Substitutions in a nanobody against a bacterial DUF3574 domain-containing protein

The target, a bacterial DUF3574 domain-containing protein: MTKELAEQLGARKNASTLLVLFIPSVDRYGVAIDQDAWVERALSFLGSAFGGATAFPQAKGVWRDDGRNAELVFDAPVIVNCYTSETLIEQEIDSLRAFLLEMGSETRQGAVGLVIDRDYLEIEFPLENDPHG

The starting nanobody, numbered sequentially along its chain: EVQLQASGGGFVQPGGSLRLSCAASGATSNIYTMGWFRQAPGKEREFVSAIERRDPSYHYYADSVKGRFTISRDNSKNTVYLQMNSLRAEDTATYYCAWEEKGGRYAHFDYWGQGTQVTVSS

Structure prediction before any mutation:
Amino acid sequence: MTKELAEQLGARKNASTLLVLFIPSVDRYGVAIDQDAWVERALSFLGSAFGGATAFPQAKGVWRDDGRNAELVFDAPVIVNCYTSETLIEQEIDSLRAFLLEMGSETRQGAVGLVIDRDYLEIEFPLENDPHG
Amino acid sequence: EVQLQASGGGFVQPGGSLRLSCAASGATSNIYTMGWFRQAPGKEREFVSAIERRDPSYHYYADSVKGRFTISRDNSKNTVYLQMNSLRAEDTATYYCAWEEKGGRYAHFDYWGQGTQVTVSS
Repeated sequence: MTKELAEQLGARKNASTLLVLFIPSVDRYGVAIDQDAWVERALSFLGSAFGGATAFPQAKGVWRDDGRNAELVFDAPVIVNCYTSETLIEQEIDSLRAFLLEMGSETRQGAVGLVIDRDYLEIEFPLENDPHG
Repeated sequence: EVQLQASGGGFVQPGGSLRLSCAASGATSNIYTMGWFRQAPGKEREFVSAIERRDPSYHYYADSVKGRFTISRDNSKNTVYLQMNSLRAEDTATYYCAWEEKGGRYAHFDYWGQGTQVTVSS
């Protein structure tokens, strides 16, 4: 029989879902963006929508570009953690999407990523409104 | 296959202006972005400016040239332009045009011109 870990710690369970945003340091052309301003905007949005968030110091990251002969691409994101619930994410999904789309568009990203618990999700740009010629 | 020809470079005094052109021949229907890069002696090639083929309101500048350089294009002539105003000695470089066939997470320029020399000296 498994006891709930929060009860064993004498703790109140306050959140059940981890939401992670990645704030880029450069656009898709390698041109610096105002990362500090976007970190502040992310904290303000997540705080208002979900009750709180924590931004970490700038990180070092790497990903493999399989479309370019497995070349390694390095970046310097700021990671922003937000503890929330699936219910609140569902309630705020339109505002979360709007924030991600605004960030991706205004900072000229090829893609914007986020994590919900263990799932990495990616929004690619340009959005599917390409005028067919 | 797309072939690019850059032109318009020259010698100019500080504060002067130049206009670069990059004309393309070949199949251009799949071009996503058209851009300019520059390389000064002893330095790495650097991004200068880019403009999207489909919507010219989507254009971008390196911080070092913002407010002084203007990118534009004329799709009917398959040509991209770079108007360079208020030129400085540090703008001296070989300027290359480059065109990206497909979009993606990071820009990947598939076609490159030969380059045109810009020299800004007193």

Every structure and binding effect described here is a computed prediction, not a measurement.

Q: In the binder's CDR3, Gly103 grazes target Arg28, while Tyr106 hydrogen-bonds to target Trp63 and packs against it and Val73. Are arginine in place of Gly103 and tryptophan in place of Tyr106 expected to increase affinity?

A: Yes, an increase is expected, and this mutant becomes the incumbent, the best design so far. Arg103 hydrogen-bonds to the backbone of target Phe125 and lies against it and Pro126. Trp106 gives up the hydrogen bond but extends its packing to target Asp75. The larger side chains probably cover more surface, though their contributions cannot be separated.

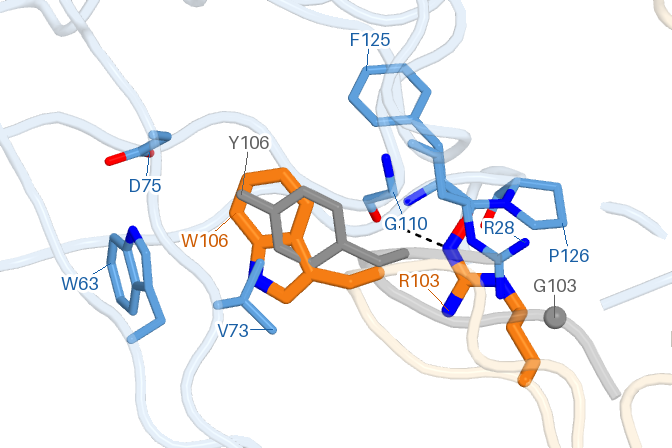
Arginine in place of Gly103 and tryptophan in place of Tyr106 near target Trp63, Val73, Phe125 and Pro126, with old side chains gray, new ones orange and target residues blue. The close-ups each come from a single predicted structure, whose polar contacts are dashed; the text goes by what most predictions agree on, which may be fewer bonds.

Q: Binder Tyr32, in CDR1, now only brushes target Pro126. Does phenylalanine in place of Tyr32 push predicted affinity up or down?

A: Neither direction, it seems, so the incumbent stays. Phe32 just reaches target Arg28, and the missing hydroxyl apparently contributed little.

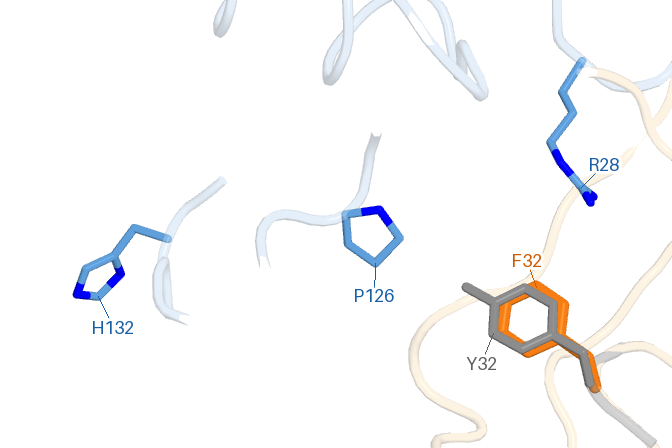
Phenylalanine in place of Tyr32, with target Arg28, Pro126 and His132.

Q: Binder Tyr32 skims target Pro126, Arg103 holds target Phe125 and Pro126, and Phe109 in CDR3 rests on target Tyr29. Up, down, or flat: modelled binding after aspartate in place of Tyr32, isoleucine in place of Arg103 and isoleucine in place of Phe109?

A: Sharply down, and the mutant is dropped. It cannot be placed reliably on the target. Isoleucine cannot reproduce arginine's side-chain hydrogen bonding, which may matter, but any of the substitutions could be responsible.

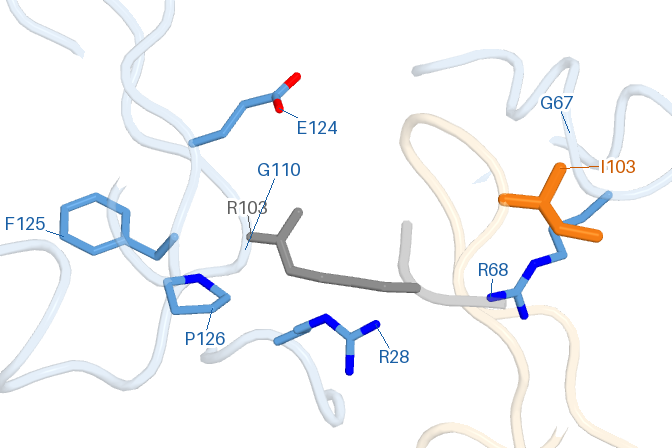
Isoleucine in place of Arg103, overlaid on the incumbent's pose near target Glu124, Phe125 and Pro126.

Q: Binder Tyr32 lightly touches target Pro126, Thr33 grazes target Arg28 and Tyr29, and Arg54 in CDR2 just reaches target Gly133. Assess whether phenylalanine in place of Tyr32, glutamate in place of Thr33 and asparagine in place of Arg54 damage predicted binding.

A: They don't; predicted binding improves, and all are carried forward. Glu33 forms a salt bridge with target Arg28 and both hydrogen-bonds to and packs against Tyr29. Phe32 was neutral alone and Asn54 makes no lasting contact, so the acid meeting a positive charge is the likeliest explanation, although it is not tested separately.

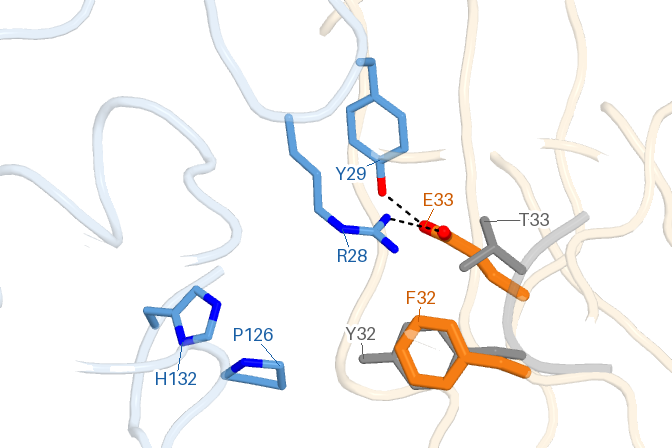
Glutamate in place of Thr33 and phenylalanine in place of Tyr32, with target Arg28, Tyr29 and Pro126.

Q: In CDR3, binder Arg105 packs against target Trp63 and Ala111, hydrogen-bonds to Tyr120 and pairs with Glu122. Binder His108 packs against and hydrogen-bonds to target Arg68. Are serine in place of Arg105 and arginine in place of His108 expected to increase affinity?

A: No; a large decrease is expected, and the incumbent stands. No dependable binding mode emerges. Serine lacks arginine's reach and charge, while the new arginine would sit near the positive target Arg68; either could be costly.

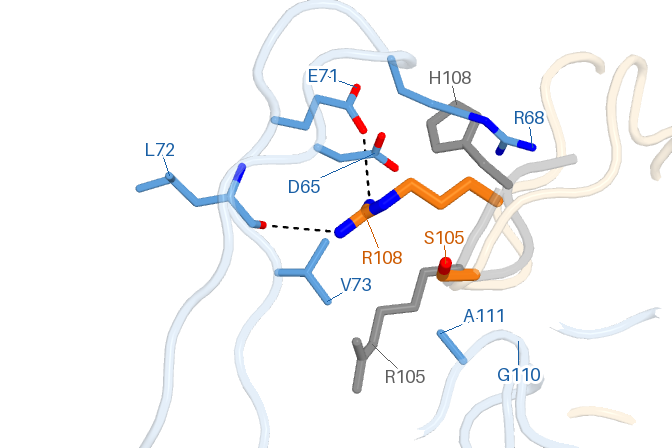
Serine in place of Arg105 and arginine in place of His108, with target Asp65, Arg68, Glu71 and Ala111.

Q: Binder His59, in CDR2, has no consistent contact with the target. Would you expect threonine in place of His59 to push affinity up or down?

A: Neither, in the prediction, and it is not kept. Thr59 also stays clear of the target. Neighboring Tyr58 loses a hydrogen bond to the backbone of target Leu127 at no evident cost.

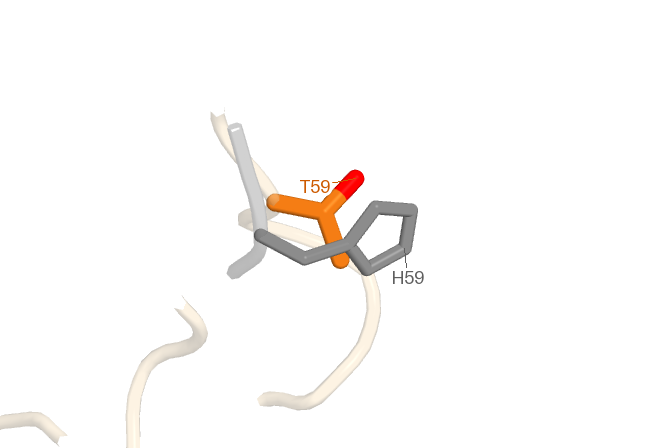
Threonine in place of His59, with no target residue near enough to draw.

Q: Binder Phe32 grazes target Arg28. Binder Tyr58, in CDR2, packs against target Pro126 and His132 and hydrogen-bonds to the backbone at Leu127 and Asp130. Up, down, or flat: computed binding after arginine in place of Phe32 and phenylalanine in place of Tyr58?

A: Flat, leaving the incumbent unchanged. Arg32 finds no regular partner, and Phe58 keeps only the packing on target Pro126. The tyrosine's hydrogen bonds therefore look dispensable.

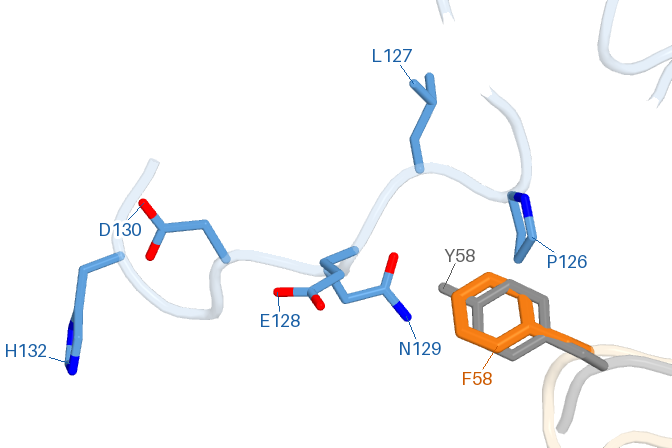
Phenylalanine in place of Tyr58, with target Pro126, Leu127, Asp130 and His132.

Q: In CDR2, binder Glu52 brushes target Pro126, Tyr58 has the contacts just described, and His59 has none that last. Assess whether asparagine in place of Glu52, phenylalanine in place of Tyr58 and threonine in place of His59 damage modelled binding.

A: They don't; modelled binding improves, making this the incumbent. Asn52 still only brushes target Pro126, Phe58 packs against it, and Thr59 remains out of contact. Elsewhere, binder Trp106 picks up target Val26 while Arg103 stops packing on target Phe125. These contacts do not clearly explain the gain. Removing a negative charge near an acidic stretch of the target may help, but Asn52 is never tested alone.

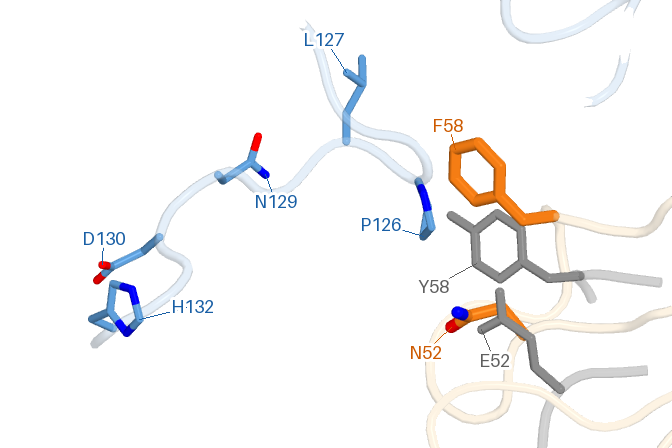
Phenylalanine in place of Tyr58 and asparagine in place of Glu52, with target Pro126, Leu127 and Asp130.

Q: Binder Phe109 rests against target Tyr29. Is methionine in place of Phe109 expected to increase affinity?

A: Yes, an increase is expected, and Met109 joins the incumbent. It packs on the same tyrosine. Binder Phe32 now packs on target Arg28, binder Asp55 meets target Pro126, and binder Ser57 makes a backbone hydrogen bond to target Arg108, which loses its salt bridge with binder Asp63. A flexible hydrophobic side chain may let the whole nanobody settle more closely than the rigid ring did.

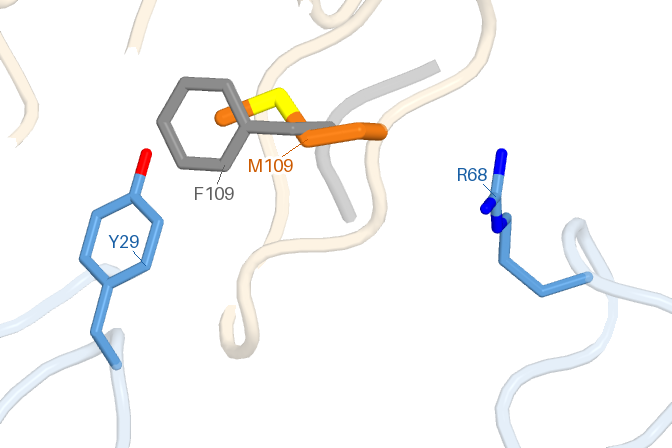
Methionine in place of Phe109, with target Tyr29 and Arg68.

Q: Binder Phe58 now packs against target Ser105, Arg108, Phe125 and Pro126. Binder Arg105 engages target Trp63, Ala111, Tyr120 and Glu122, and binder His108 lies on target Arg68. Do isoleucine in place of Phe58, serine in place of Arg105 and tyrosine in place of His108 push predicted affinity up or down?

A: Down, by a lot, so the incumbent holds. The new Tyr108 keeps target Arg68 and adds Glu71 and Val73, but Ile58 loses steady contact and the new serine manages only a hydrogen bond to target Asp65. Both mutants lacking Arg105 fare badly, which suggests its contacts matter, though the lost ring at 58 may share the blame.

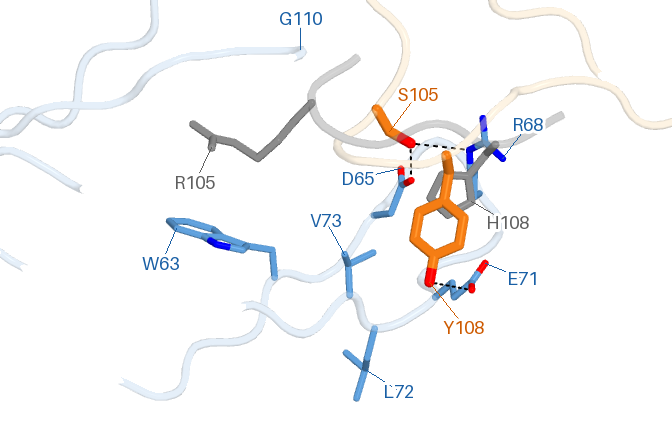
Serine in place of Arg105 and tyrosine in place of His108, with target Trp63, Asp65, Arg68 and Glu71.

Q: In CDR3, binder Lys102 skims target Arg28, Trp106 packs against target Val26, Arg28, Trp63, Val73 and Asp75, and Met109 lies on target Tyr29. Up, down, or flat: predicted binding after leucine in place of Lys102, valine in place of Trp106 and histidine in place of Met109?

A: Steeply down, and none is retained. The modelling finds no convincing fit. Valine is probably too small for the surface tryptophan covers, and histidine is more polar than either methionine or phenylalanine, but the individual costs are unknown.

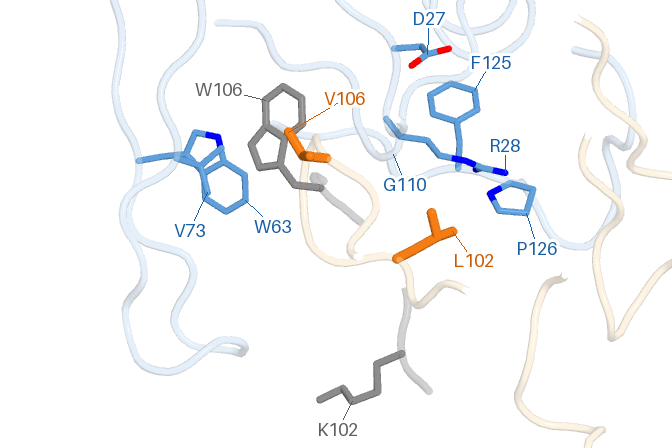
Valine in place of Trp106 and leucine in place of Lys102, with target Arg28, Trp63 and Val73.

Q: Binder Gly104, in CDR3, hydrogen-bonds through its backbone to target Arg28. Assess whether alanine in place of Gly104 damages computed binding.

A: It doesn't; computed binding is stable, and the incumbent remains. Ala104 makes the same backbone bond, and there appears to be room for its methyl group.

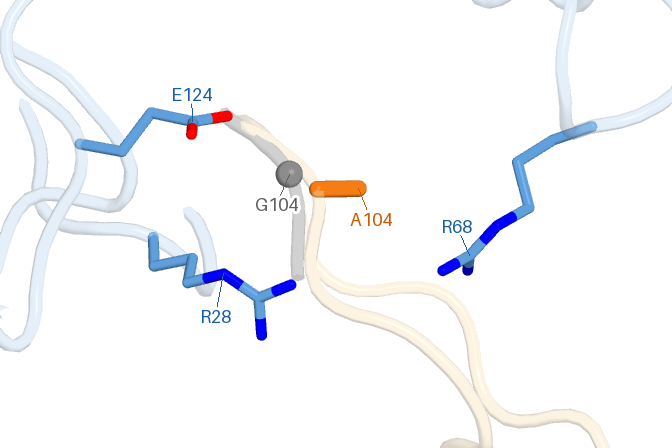
Alanine in place of Gly104, with target Arg28, Arg68 and Glu124.

Q: Binder Asp110, late in CDR3, has no regular partner on the target. Is arginine in place of Asp110 expected to increase affinity?

A: No; no change is expected, and it is not adopted. Arg110 has no partner either, which probably explains why reversing the charge matters so little.

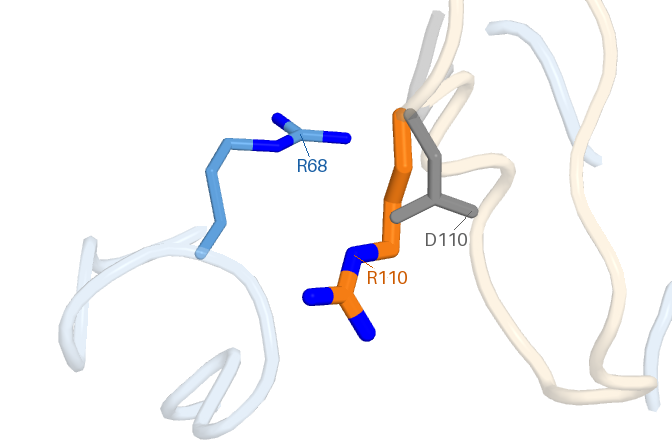
Arginine in place of Asp110, with target Arg68.

Q: Binder Phe58 sits against target Ser105, Arg108, Phe125 and Pro126. In your opinion, does tryptophan in place of Phe58 push modelled affinity up or down?

A: Neither direction, it seems, so phenylalanine stays. Trp58 touches the same residues, suggesting that this patch accepts a larger ring without rewarding it.

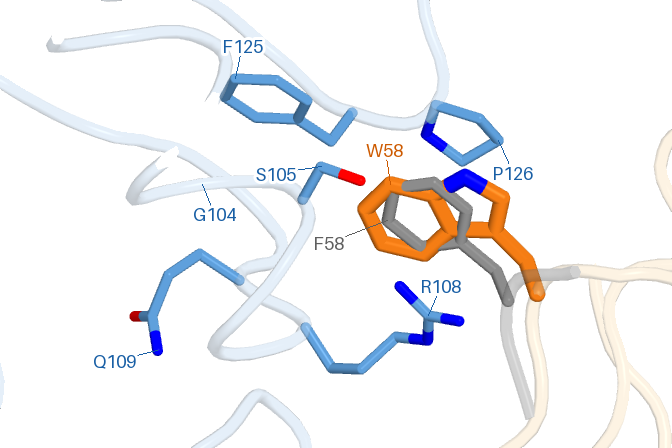
Tryptophan in place of Phe58, with target Ser105, Arg108, Phe125 and Pro126.

Q: Binder His108 packs against target Arg68 and makes a backbone hydrogen bond to it, while Asp110 stays clear of the target. Up, down, or flat: predicted binding after serine in place of His108 and glutamate in place of Asp110?

A: Flat, and the incumbent carries on. Ser108 still touches target Arg68, without the hydrogen bond, and Glu110 makes no steady contact. The histidine ring appears unnecessary.

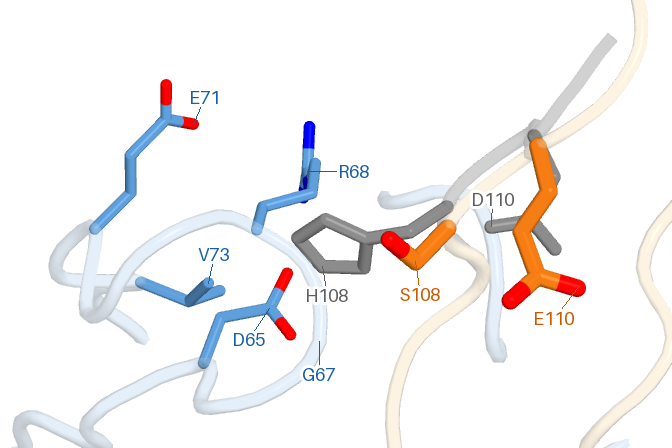
Serine in place of His108 and glutamate in place of Asp110, with target Gly67, Arg68 and Glu71.

Q: Binder Ser57 makes a backbone hydrogen bond to target Arg108, and Phe58 covers target Ser105, Arg108, Phe125 and Pro126. Binder Arg103 now forms salt bridges with target Glu124 and Glu128 and hydrogen-bonds to the Pro126 backbone. Assess whether leucine in place of Ser57, methionine in place of Phe58 and lysine in place of Arg103 damage predicted binding.

A: They do; predicted binding suffers, and the mutant is set aside. Leu57 only grazes target Arg108, and Met58 retains just Pro126. Lys103 keeps the backbone bond and packs on target Glu124 but forms neither salt bridge. Both the lost aromatic packing and the lost charge pairing are plausible causes.

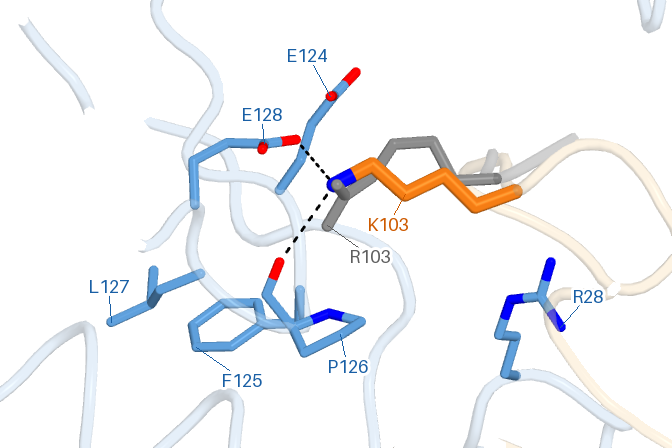
Lysine in place of Arg103, with target Glu124, Pro126 and Glu128.

The best design overall is the incumbent that gained Met109. It also carries Phe32, Glu33, Asn52, Asn54, Phe58, Thr59, Arg103 and Trp106, and is predicted to bind far better than the starting nanobody, with a confidently modelled interface.

Its sequence: EVQLQASGGGFVQPGGSLRLSCAASGATSNIFEMGWFRQAPGKEREFVSAINRNDPSFTYYADSVKGRFTISRDNSKNTVYLQMNSLRAEDTATYYCAWEEKRGRWAHMDYWGQGTQVTVSS

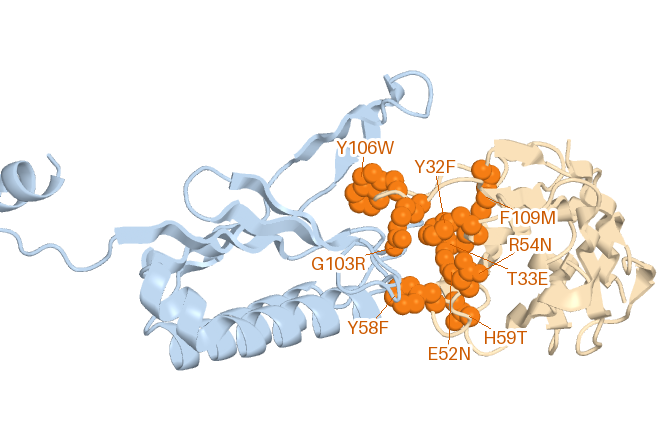
The whole final complex, with the target pale blue, the binder pale orange and the side chains that differ from the start as orange spheres.

The predictions favor a binder that surrounds target Arg28 and Tyr29. Acids at binder positions 33 and 100 pair with the arginine, and the backbone at 104 and 107 hydrogen-bonds to it. Binder Phe47, Ala50 and Tyr60 pack on the tyrosine, as does position 109, where methionine is preferred to phenylalanine.

They also favor arginines at binder positions 103 and 105, reaching target Glu124, Glu128 and Glu122. A large aromatic at 106 suits the surface around target Trp63 and Val73, and an aromatic at 58 suits the patch by target Phe125 and Pro126. Binder positions 32, 59, 104, 108 and 110 each tolerate some change.

The substitutions to avoid are those that shorten or neutralize the two arginines, or remove the rings at 58 and 106. Every predicted loss involves at least one of these, though always in combination with other substitutions.